# Side-chain replacements in a minibinder against a Pseudomonas calcium-binding protein

A binder at this site on a Pseudomonas calcium-binding protein had to cover exposed aliphatic and aromatic side chains while accommodating charges of both signs among them. The surface spanned a set of strands, their adjoining loops and a partly helical N-terminal segment. Nothing was assayed: all structures and effects on binding were computational predictions.

Target sequence: MNISPTSAPYVPYSLPSLLVSRLHPGRDQSTPDVYSKTYEDGNLTISADYDLQEANTPGIPKRVTINTGNENDRIHIRLGSDNKVTADINGESYPLNLENEKALKTLLIKTNGGNDRVTVDEDVKNTVAIYTGDGDDHVKSGGGLTFAYLGNGDDEASLGSGGGMLEGQGGNDFLTGGLSRYNSLDGGAGNNIMRSGTGGGPDQATHIAGRGDRDTMTSLSGRFSITSSGGASFITTEGKGDIRIGGGKNTINTTSEATLSEKRDSDVITQTDVPAREEI

Starting minibinder, 89 residues: DDDDIFVIAISPDGEIEYSDDPDDLDIDDDDEVLIFDDEDLQEIAEVKSDEFGFEPAPGGLTPAQRRRVKRFVIATLYAYLDELEREER

Predicted structure:
């Protein structure tokens, strides 16, 4: 149920107070106002959290948590015919009764060990947090803000239109940003590949943190911010952005639109002049 | 240069700048400024621990945990600004 905001209009400058409320819900010193219902089927647990204030109506959860065991799991998050979130888990469909809302209705997915695949359709606008644990995992996020933590193993993940954060953590990971205004890619340890999404506009922004032994970091679309503090990395960029080098022997192919800082003598740098648009 | 704060400046047209040092920001009179000290970041981590994948210690956040919380705050702010822009369209 959407409560009318008739008490006060929200203008851009009321954004910080609403943001603080979303980030600090306990600041008003209230006790937690949730209760939970749990469904179990073997190693699968689906828990739904509800506001206590809504206990007298058919429950629409504010958060759903899917927890699977250490098997290889396939999870597909989509909208059902009722325009609410449905999870297809290992061939079975589970209607979650979670409304398709932007930031306030959240979905947490924990797949633990095993080689897992999590896919979220682009029309799912909910905030999603995904933890795949050990194993070689695959994540494709959708239209909502996504936080994915891939754990150990050789993982692959890409951000959809909602943007967000990907953390590869351990192993050799392949992380791809989307076309939104905020894509944060952190490969962690190992030899990682991190790429911006392709074909975005000037508002696309991709942040890449390279802390592995030998990372490959590429941003060919939108703005970028790249920090390389690990071993020997390869960096290729086009467009506006900054590159900060903190260690190792790096190979950097970029343009005059990029700012390079903290580079070392051991780096191999090619920086190509970008011609003016009206040249020729 | 204060290690204990995280500052975000939001222009009226939705441009976001952020830094651990407010002197690094080009703040105008009509910008909205958000300031998060370590207690604010700790509280966010405790309330949102499921989103962060760690259990914050009562004594404070590690530098890696603090960085993850800051990234979360910025990502959430961008998502909220996107909601506001879609509402106006």
């Amino acid at each position: 149920m959407n409560i009318s905001p008739t008490s006060a209009p929200y203008v851009p400058y009321s954004l910080p107070s609403l943001l603080v409320s979303r980030l600090h819900p306990g600041r008003d010193q209230s006790t937690p106002d949730v209760y939970s219902k749990t469904y179990e089927d073997g190693n699968l647990t689906i828990s739904a959290d509800y506001d206590l204030q809504e206990a007298n109506t058919p429950g629409i959860p504010k958060r759903v948590t899917i927890n699977t065991g250490n098997e290889n799991d396939r999870i597909h998050i989509r909208l059902g015919s009722d325009n609410k979130v449905t999870a297809d888990i290992n061939g079975e469909s589970y209607p979650l009764n979670l409304e398709n809302e932007k930031a306030l209705k959240t979905l947490l997915i924990k797949t633990n060990g095993g080689n897992d695949r999590v896919t979220v359709d682009e029309d799912v606008k909910n905030t999603v947090a995904i933890y795949t644990g050990d194993g070689d995992d695959h994540v494709k996020s959708g239209g909502g803000l996504t936080f994915a933590y891939l754990g150990n193993g050789d993982d692959e993940a890409s951000l959809g239109s909602g943007g967000g954060m990907l953390e590869g953590q351990g192993g050799n990971d392949f992380l791809t940003g989307g076309l939104s205004r905020y894509n944060s890619l952190d490969g962690g340890a190992g030899n990682n590949i991190m790429r911006s999404g392709t074909g975005g506009g000037p508002d696309q922004a991709t942040h890449i943190a390279g802390r592995g032994d030998r990372d490959t970091m590429t941003s060919l679309s939108g703005r970028f911010s790249i920090t390389s503090s690990g071993g020997a990395s390869f960096i290729t960029t086009e467009g506006k952005g900054d590159i900060r080098i903190g260690g190792g022997k790096n190979t950097i192919n970029t343009t005059s639109e990029a700012t390079l800082s903290e580079k070392r003598d051991s780096d191999v740098i090619t920086q190509t002049d970008v011609p003016a648009r009206e040249e020729i | 240069d204060d290690d204990d704060i995280f500052v975000i400046a939001i222009s009226p047209d939705g441009e976001i700048e952020y830094s651990d040092d407010p002197d690094d920001l080009d703040i105008d009179d009509d910008d909205e400024v958000l300031i998060f000290d370590d207690e604010d970041l700790q509280e966010i981590a405790e309330v949102k621990s499921d989103e962060f994948g760690f259990e914050p210690a009562p004594g404070g956040l590690t530098p890696a945990q603090r960085r993850r919380v800051k990234r979360f705050v910025i990502a959430t702010l961008y998502a909220y600004l996107d909601e506001l822009e879609r509402e106006e369209r």

Each round replaced one or two binder residues in the reference, meaning the best design up to that point.

## Round 1: aspartate 40 to tyrosine, glutamate 85 to glutamine

Binder Asp40 lay against target His24 and paired with target Arg27, while binder Glu85 paired with target Arg181. The variant was predicted to bind worse. It could not be placed reliably, but removing both salt-bridging charges was a plausible cause.

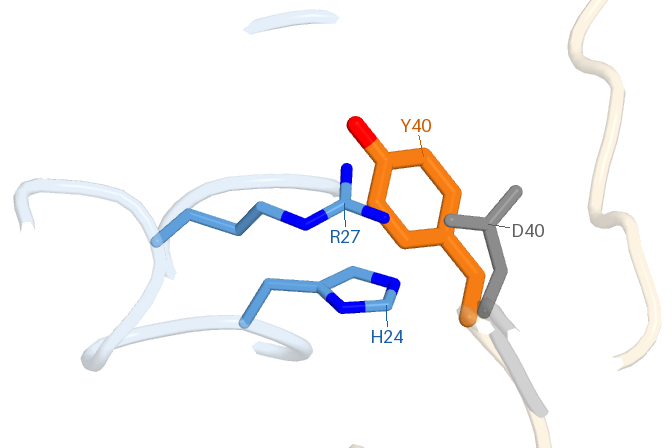
Aspartate 40 to tyrosine, overlaid on the reference pose, with the old side chain gray, the new one orange, and target His24 and Arg27 blue. Dashes in these pictures mark polar contacts in a single prediction; the discussion ignores those that don't recur across predictions.

## Round 2: phenylalanine 36 to leucine, arginine 71 to leucine

Binder Phe36 touched target Leu23, and binder Arg71 engaged target Met165, Glu167, Ser184 and Asp186. Together, the replacements loosened predicted binding. No dependable pose emerged; leucine's inability to pair with the two acids may have mattered.

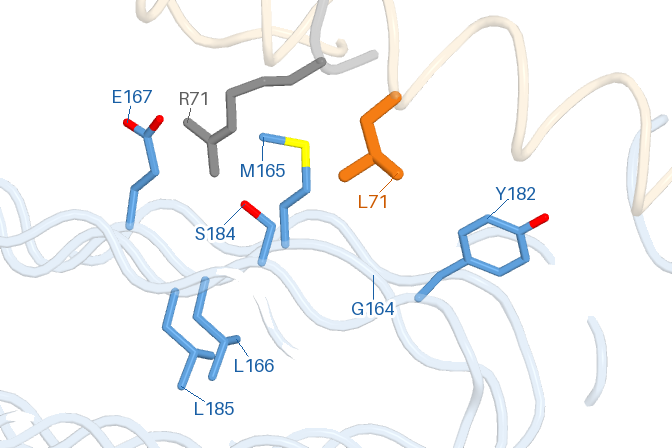
Arginine 71 to leucine, with target Met165, Glu167 and Ser184.

## Round 3: alanine 79 to isoleucine

Ala79, in the binder's second helix, rested on target Leu145. Its replacement hurt computed binding. The geometry was uncertain, but a larger, β-branched residue may have crowded the interface or suited the helix poorly.

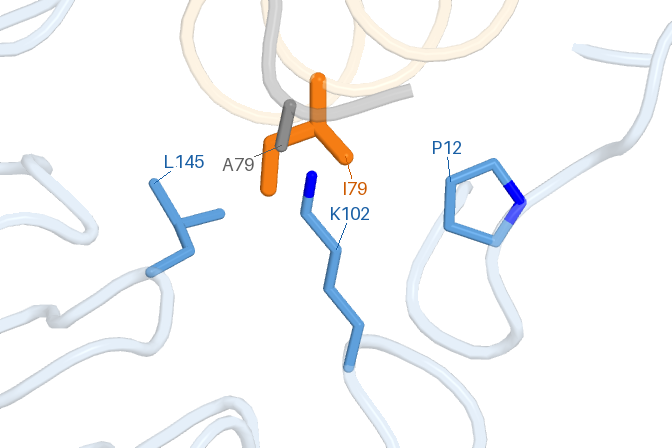
Alanine 79 to isoleucine, with target Pro12, Lys102 and Leu145.

## Round 4: phenylalanine 52 to leucine, tyrosine 78 to arginine

Binder Phe52 grazed target Tyr131 and Tyr149, while binder Tyr78 lay against target Arg181 and Tyr182. The variant was expected to associate less readily than the reference. Without a reliable pose, repulsion between the new arginine and target Arg181 remained a conjecture.

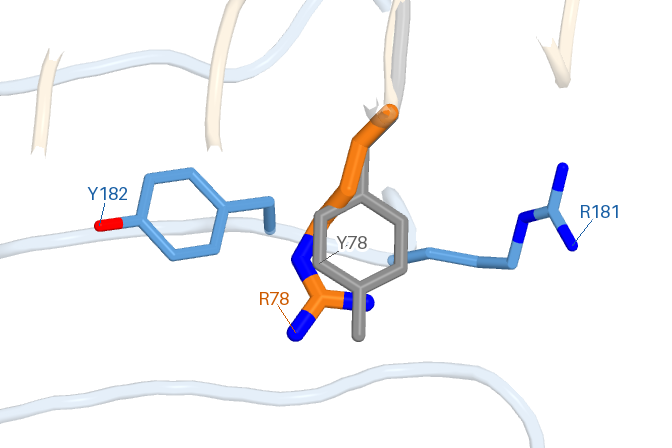
Tyrosine 78 to arginine, overlaid on the reference pose beside target Arg181 and Tyr182.

## Round 5: proline 12 to phenylalanine, glutamate 32 to methionine

Binder Pro12, in a loop, had no persistent target contact, and binder Glu32 touched target Tyr13. Modelled binding was worse. The complex was too uncertain for contacts to explain why.

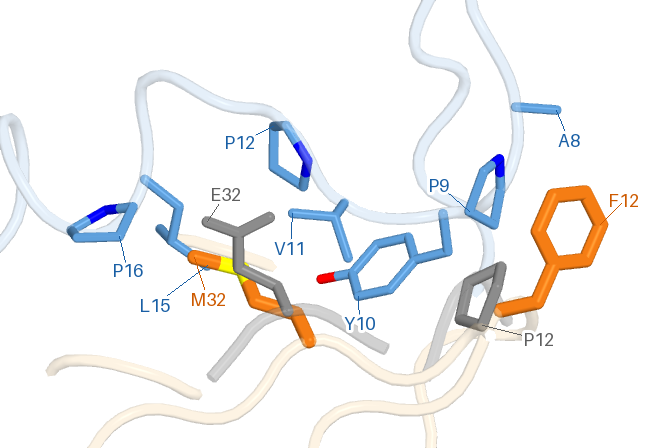
Proline 12 to phenylalanine and glutamate 32 to methionine, with target Tyr10, Pro12 and Leu15.

## Round 6: alanine 75 to glutamate

Binder Ala75 sat against target Leu145, Phe147 and Tyr182. Introduced into the reference, glutamate weakened predicted binding. No trustworthy pose resulted, but burying a carboxylate in this largely nonpolar patch was probably costly.

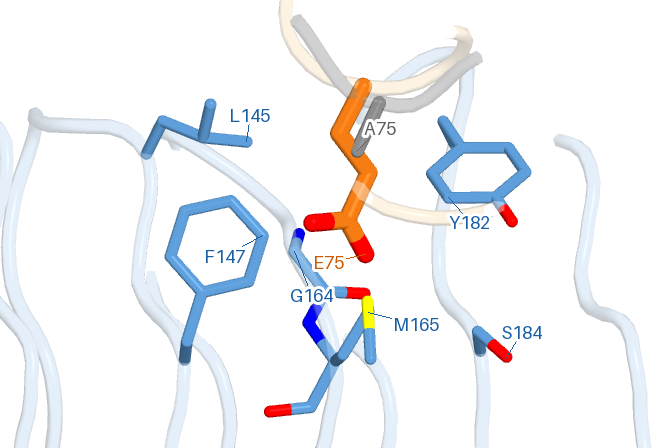
Alanine 75 to glutamate, overlaid on the reference pose among target Leu145, Phe147 and Tyr182.

## Round 7: aspartate 50 to lysine, leucine 81 to isoleucine

The backbone of binder Asp50 hydrogen-bonded to target Tyr131, and binder Leu81 brushed target Arg181. The pair of replacements impaired computed binding. Placement was uncertain, although lysine may have been unwelcome near target Arg63.

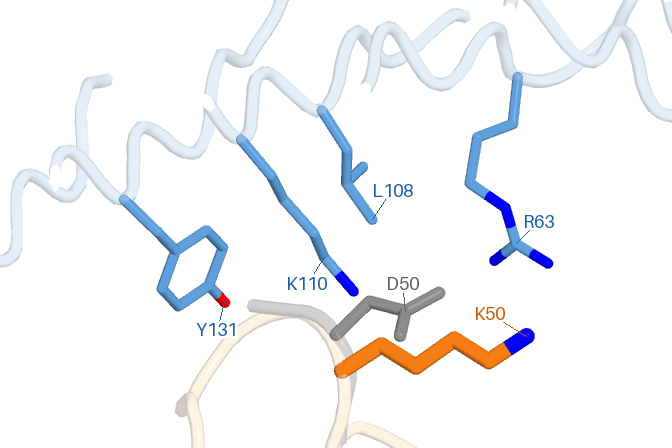
Aspartate 50 to lysine, with target Arg63, Leu108, Lys110 and Tyr131.

## Round 8: glutamate 32 to methionine, glutamate 83 to aspartate

Binder Glu32 touched target Tyr13, while binder Glu83 only just reached target Arg22, Lys102 and Ala103. Association was predicted to be poorer, with no reliable structure to explain it. Methionine 32 was shared with round 5 but never tested alone.

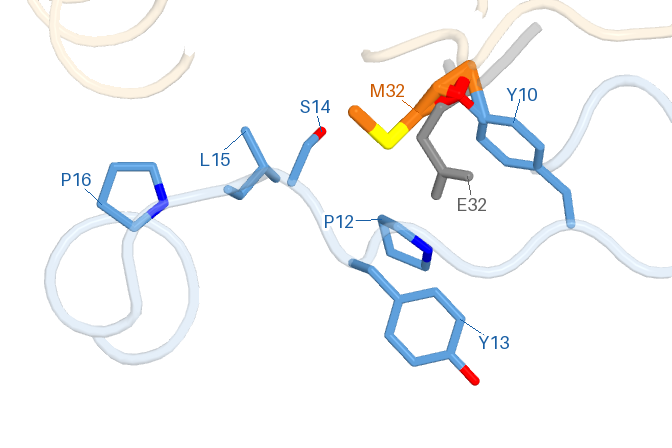
Glutamate 32 to methionine, with target Pro12, Tyr13 and Ser14.

## Round 9: valine 47 to glutamate

Val47, in the binder's first helix, contacted target Pro25. The variant was predicted to bind far better and became the reference. In a shifted pose, Glu47 lay against target Pro16 and Ser17, hydrogen-bonding to the serine's backbone and side chain. Binder Leu34 and Ile35 also gained contacts with target Arg22. Carboxylates suit the exposed hydrogen-bond donors at the start of a helix, so glutamate probably anchored this target segment in a way valine could not.

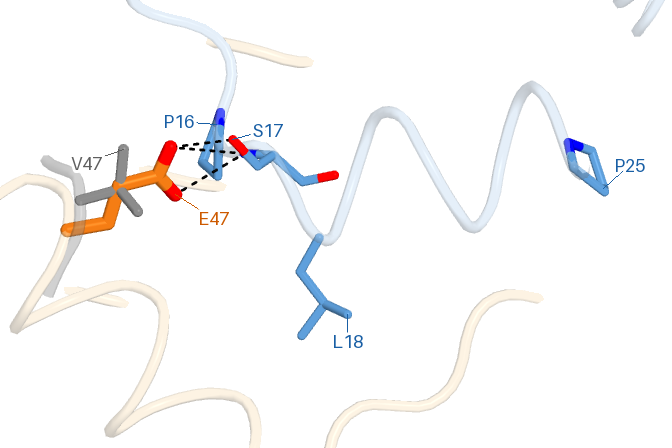
Valine 47 to glutamate, with target Pro16, Ser17, Leu18 and Pro25.

## Round 10: phenylalanine 52 to leucine, arginine 86 to glutamate

Binder Phe52 now hydrogen-bonded through its backbone to target Tyr131, and binder Arg86 sat near the similarly charged target Lys102. The replacements tightened predicted binding, and both were carried forward. Leu52 only skimmed target Tyr131 and Tyr149, whereas Glu86 formed a salt bridge with target Lys102. Turning repulsion into attraction was a plausible explanation, although neither replacement was isolated.

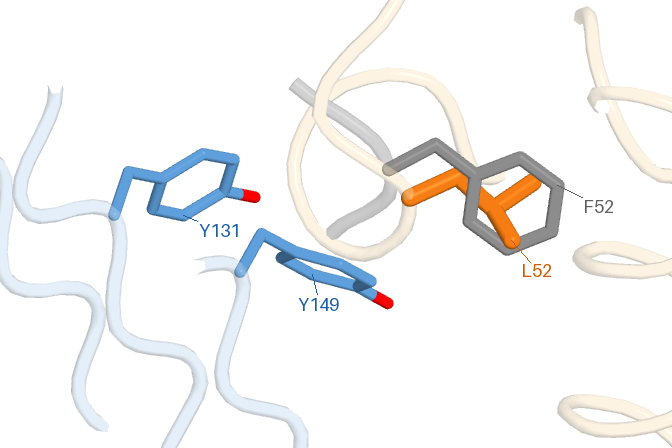
Phenylalanine 52 to leucine, with target Tyr131 and Tyr149.

## Round 11: phenylalanine 36 to leucine, leucine 84 to valine

Binder Phe36 contacted target Leu18, Leu19 and Arg22, while binder Leu84 contacted target Met1 and Pro9. The pair helped computed binding and entered the reference. Leu36 retained only target Leu19, Val84 kept both partners, and binder Thr76 regained target Ser14 and Leu15. Smaller side chains may have let the surfaces settle together, but their separate contributions were unresolved.

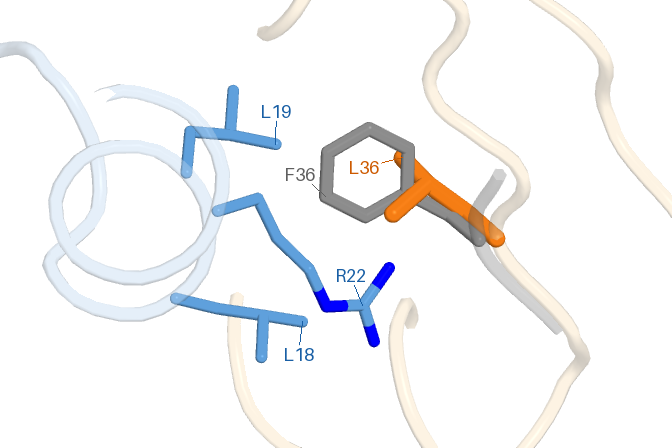
Phenylalanine 36 to leucine, with target Leu18, Leu19 and Arg22.

## Round 12: alanine 75 to tryptophan, glutamate 83 to glycine

Binder Ala75 faced target Phe147 and Tyr182; binder Glu83 touched target Pro12 and paired with target Lys102. The variant was expected to associate far less readily. Trp75 additionally reached target Asn183, Ser184 and His207, but Gly83 lost the salt bridge, and binder Glu15 parted from target Arg223. Tryptophan's bulk may have disturbed the fit, and glycine may have destabilized the helix.

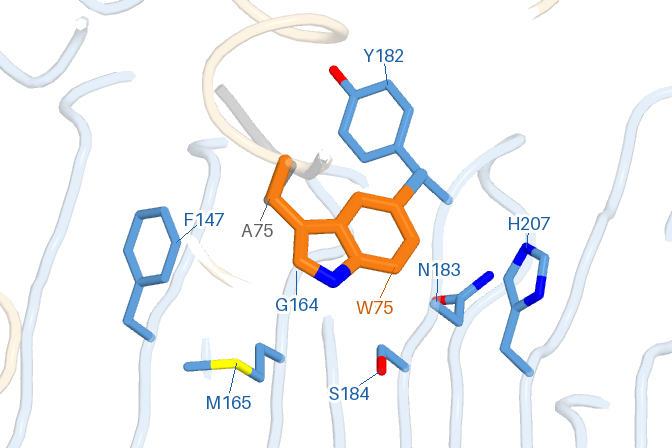
Alanine 75 to tryptophan, with target Phe147, Tyr182 and His207.

## Round 13: aspartate 13 to arginine, leucine 52 to proline

Binder Asp13 lightly touched target Met1, as binder Leu52 did target Tyr131 and Tyr149. Predicted binding was far worse. Arg13 found no stable partner, Pro52 rested on target Tyr131, and binder Lys48 lost its hydrogen bond to the backbone of target Tyr13. Proline may have distorted the first helix, though the charge reversal could also have contributed.

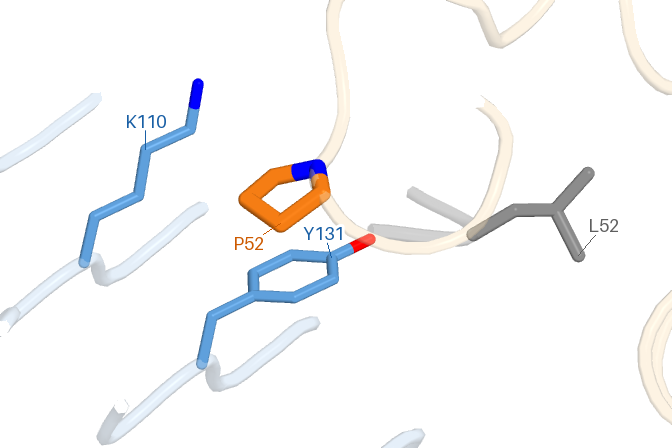
Leucine 52 to proline, with the earlier binder overlaid on the new pose beside target Lys110 and Tyr131.

## Round 14: tyrosine 80 to glutamate

Binder Tyr80 lay among target Pro12, Leu15, Leu23 and His24, hydrogen-bonding to the histidine. Its replacement loosened modelled binding. The pose shifted: Glu80 touched target Leu19 and paired with target Arg22, while binder Leu34 lost target Arg22 and Leu23. The new salt bridge apparently could not compensate for the lost aromatic packing.

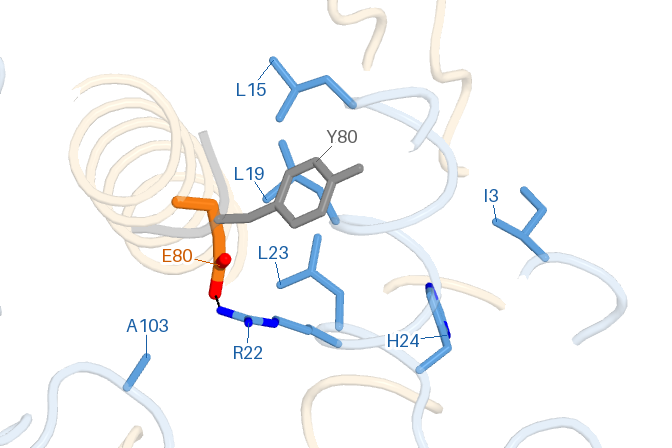
Tyrosine 80 to glutamate, with target Leu19, Arg22, Leu23 and His24.

## Round 15: glutamate 47 to valine, arginine 71 to alanine

Binder Glu47 hydrogen-bonded to target Ser17, and binder Arg71 bridged target Glu167 and Asp186. Replacing both greatly hurt computed binding. The pose moved, Val47 returned to target Pro25, and Ala71 kept only target Met165. Both lost polar networks probably mattered, although only position 47 had been varied alone.

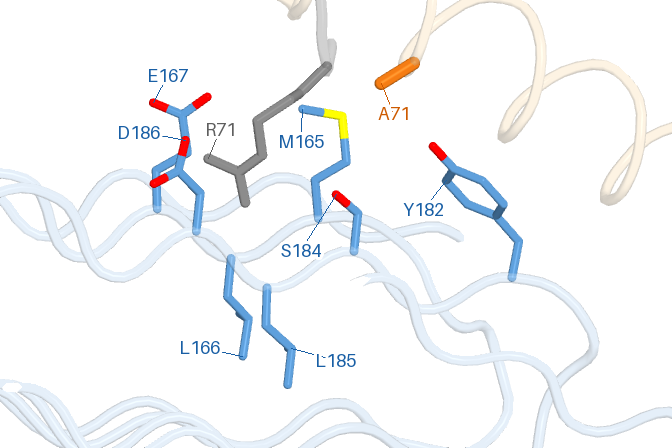
Arginine 71 to alanine, with target Met165, Glu167, Ser184 and Asp186.

## Round 16: phenylalanine 72 to tryptophan

Binder Phe72 contacted target Pro16 and Phe147. The variant was predicted to associate less readily. Trp72 kept both partners, but binder Val73 and Leu77 lost target Leu19 and Leu15, respectively, suggesting that the larger ring disturbed neighbouring packing.

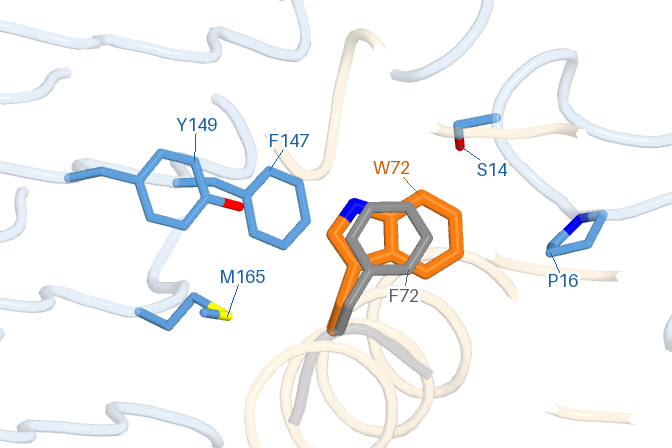
Phenylalanine 72 to tryptophan, with target Pro16 and Phe147.

## Round 17: glutamate 88 to alanine

Binder Glu88, near the C terminus, grazed target Met1 and Asn2. The variant was predicted to bind about as well, and the reference was retained. Ala88 made no lasting contact, consistent with a peripheral position.

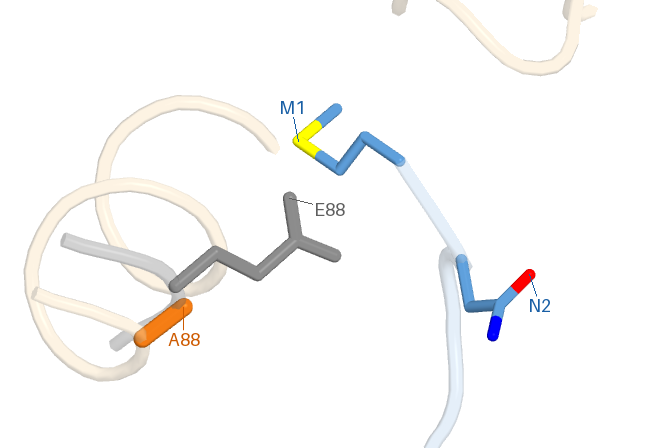
Glutamate 88 to alanine, with target Met1 and Asn2.

## The resulting design and the target's preferences

The best design came from round 11 and was predicted to bind far better than the start, with a confidently modelled interface. It combined phenylalanine 36 to leucine, valine 47 to glutamate, phenylalanine 52 to leucine, leucine 84 to valine and arginine 86 to glutamate.

Final sequence: DDDDIFVIAISPDGEIEYSDDPDDLDIDDDDEVLILDDEDLQEIAEEKSDELGFEPAPGGLTPAQRRRVKRFVIATLYAYLDEVEEEER

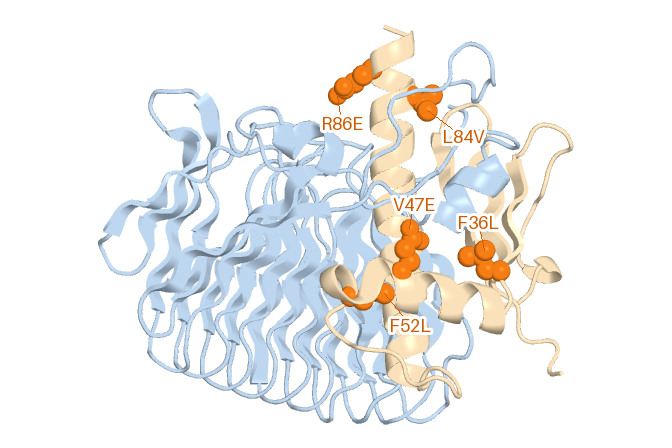
The whole final complex, with the target pale blue, the binder pale orange and side chains differing from the start as orange spheres.

The predictions most clearly favored glutamate at binder position 47, accepting hydrogen bonds from target Ser17. Along the binder's second helix, they favored closely fitted packing: phenylalanine at 72, tyrosine at 80 and small alanines at 75 and 79. Paired replacements gave less direct support for binder Arg71 against target Glu167 and Asp186, Tyr78 against target Arg181 and Tyr182, acids at binder positions 83 and 86 near target Lys102, and modest aliphatic residues at binder positions 36 and 84.

The predictions disfavored extra bulk at binder positions 72, 75 and 79, and carboxylates in the nonpolar surroundings of 75 and 80. Variants that removed established salt bridges or put proline or glycine into the helices also fared worse in the models. Additional local contacts did not ensure better predicted binding when the surrounding interface gave way.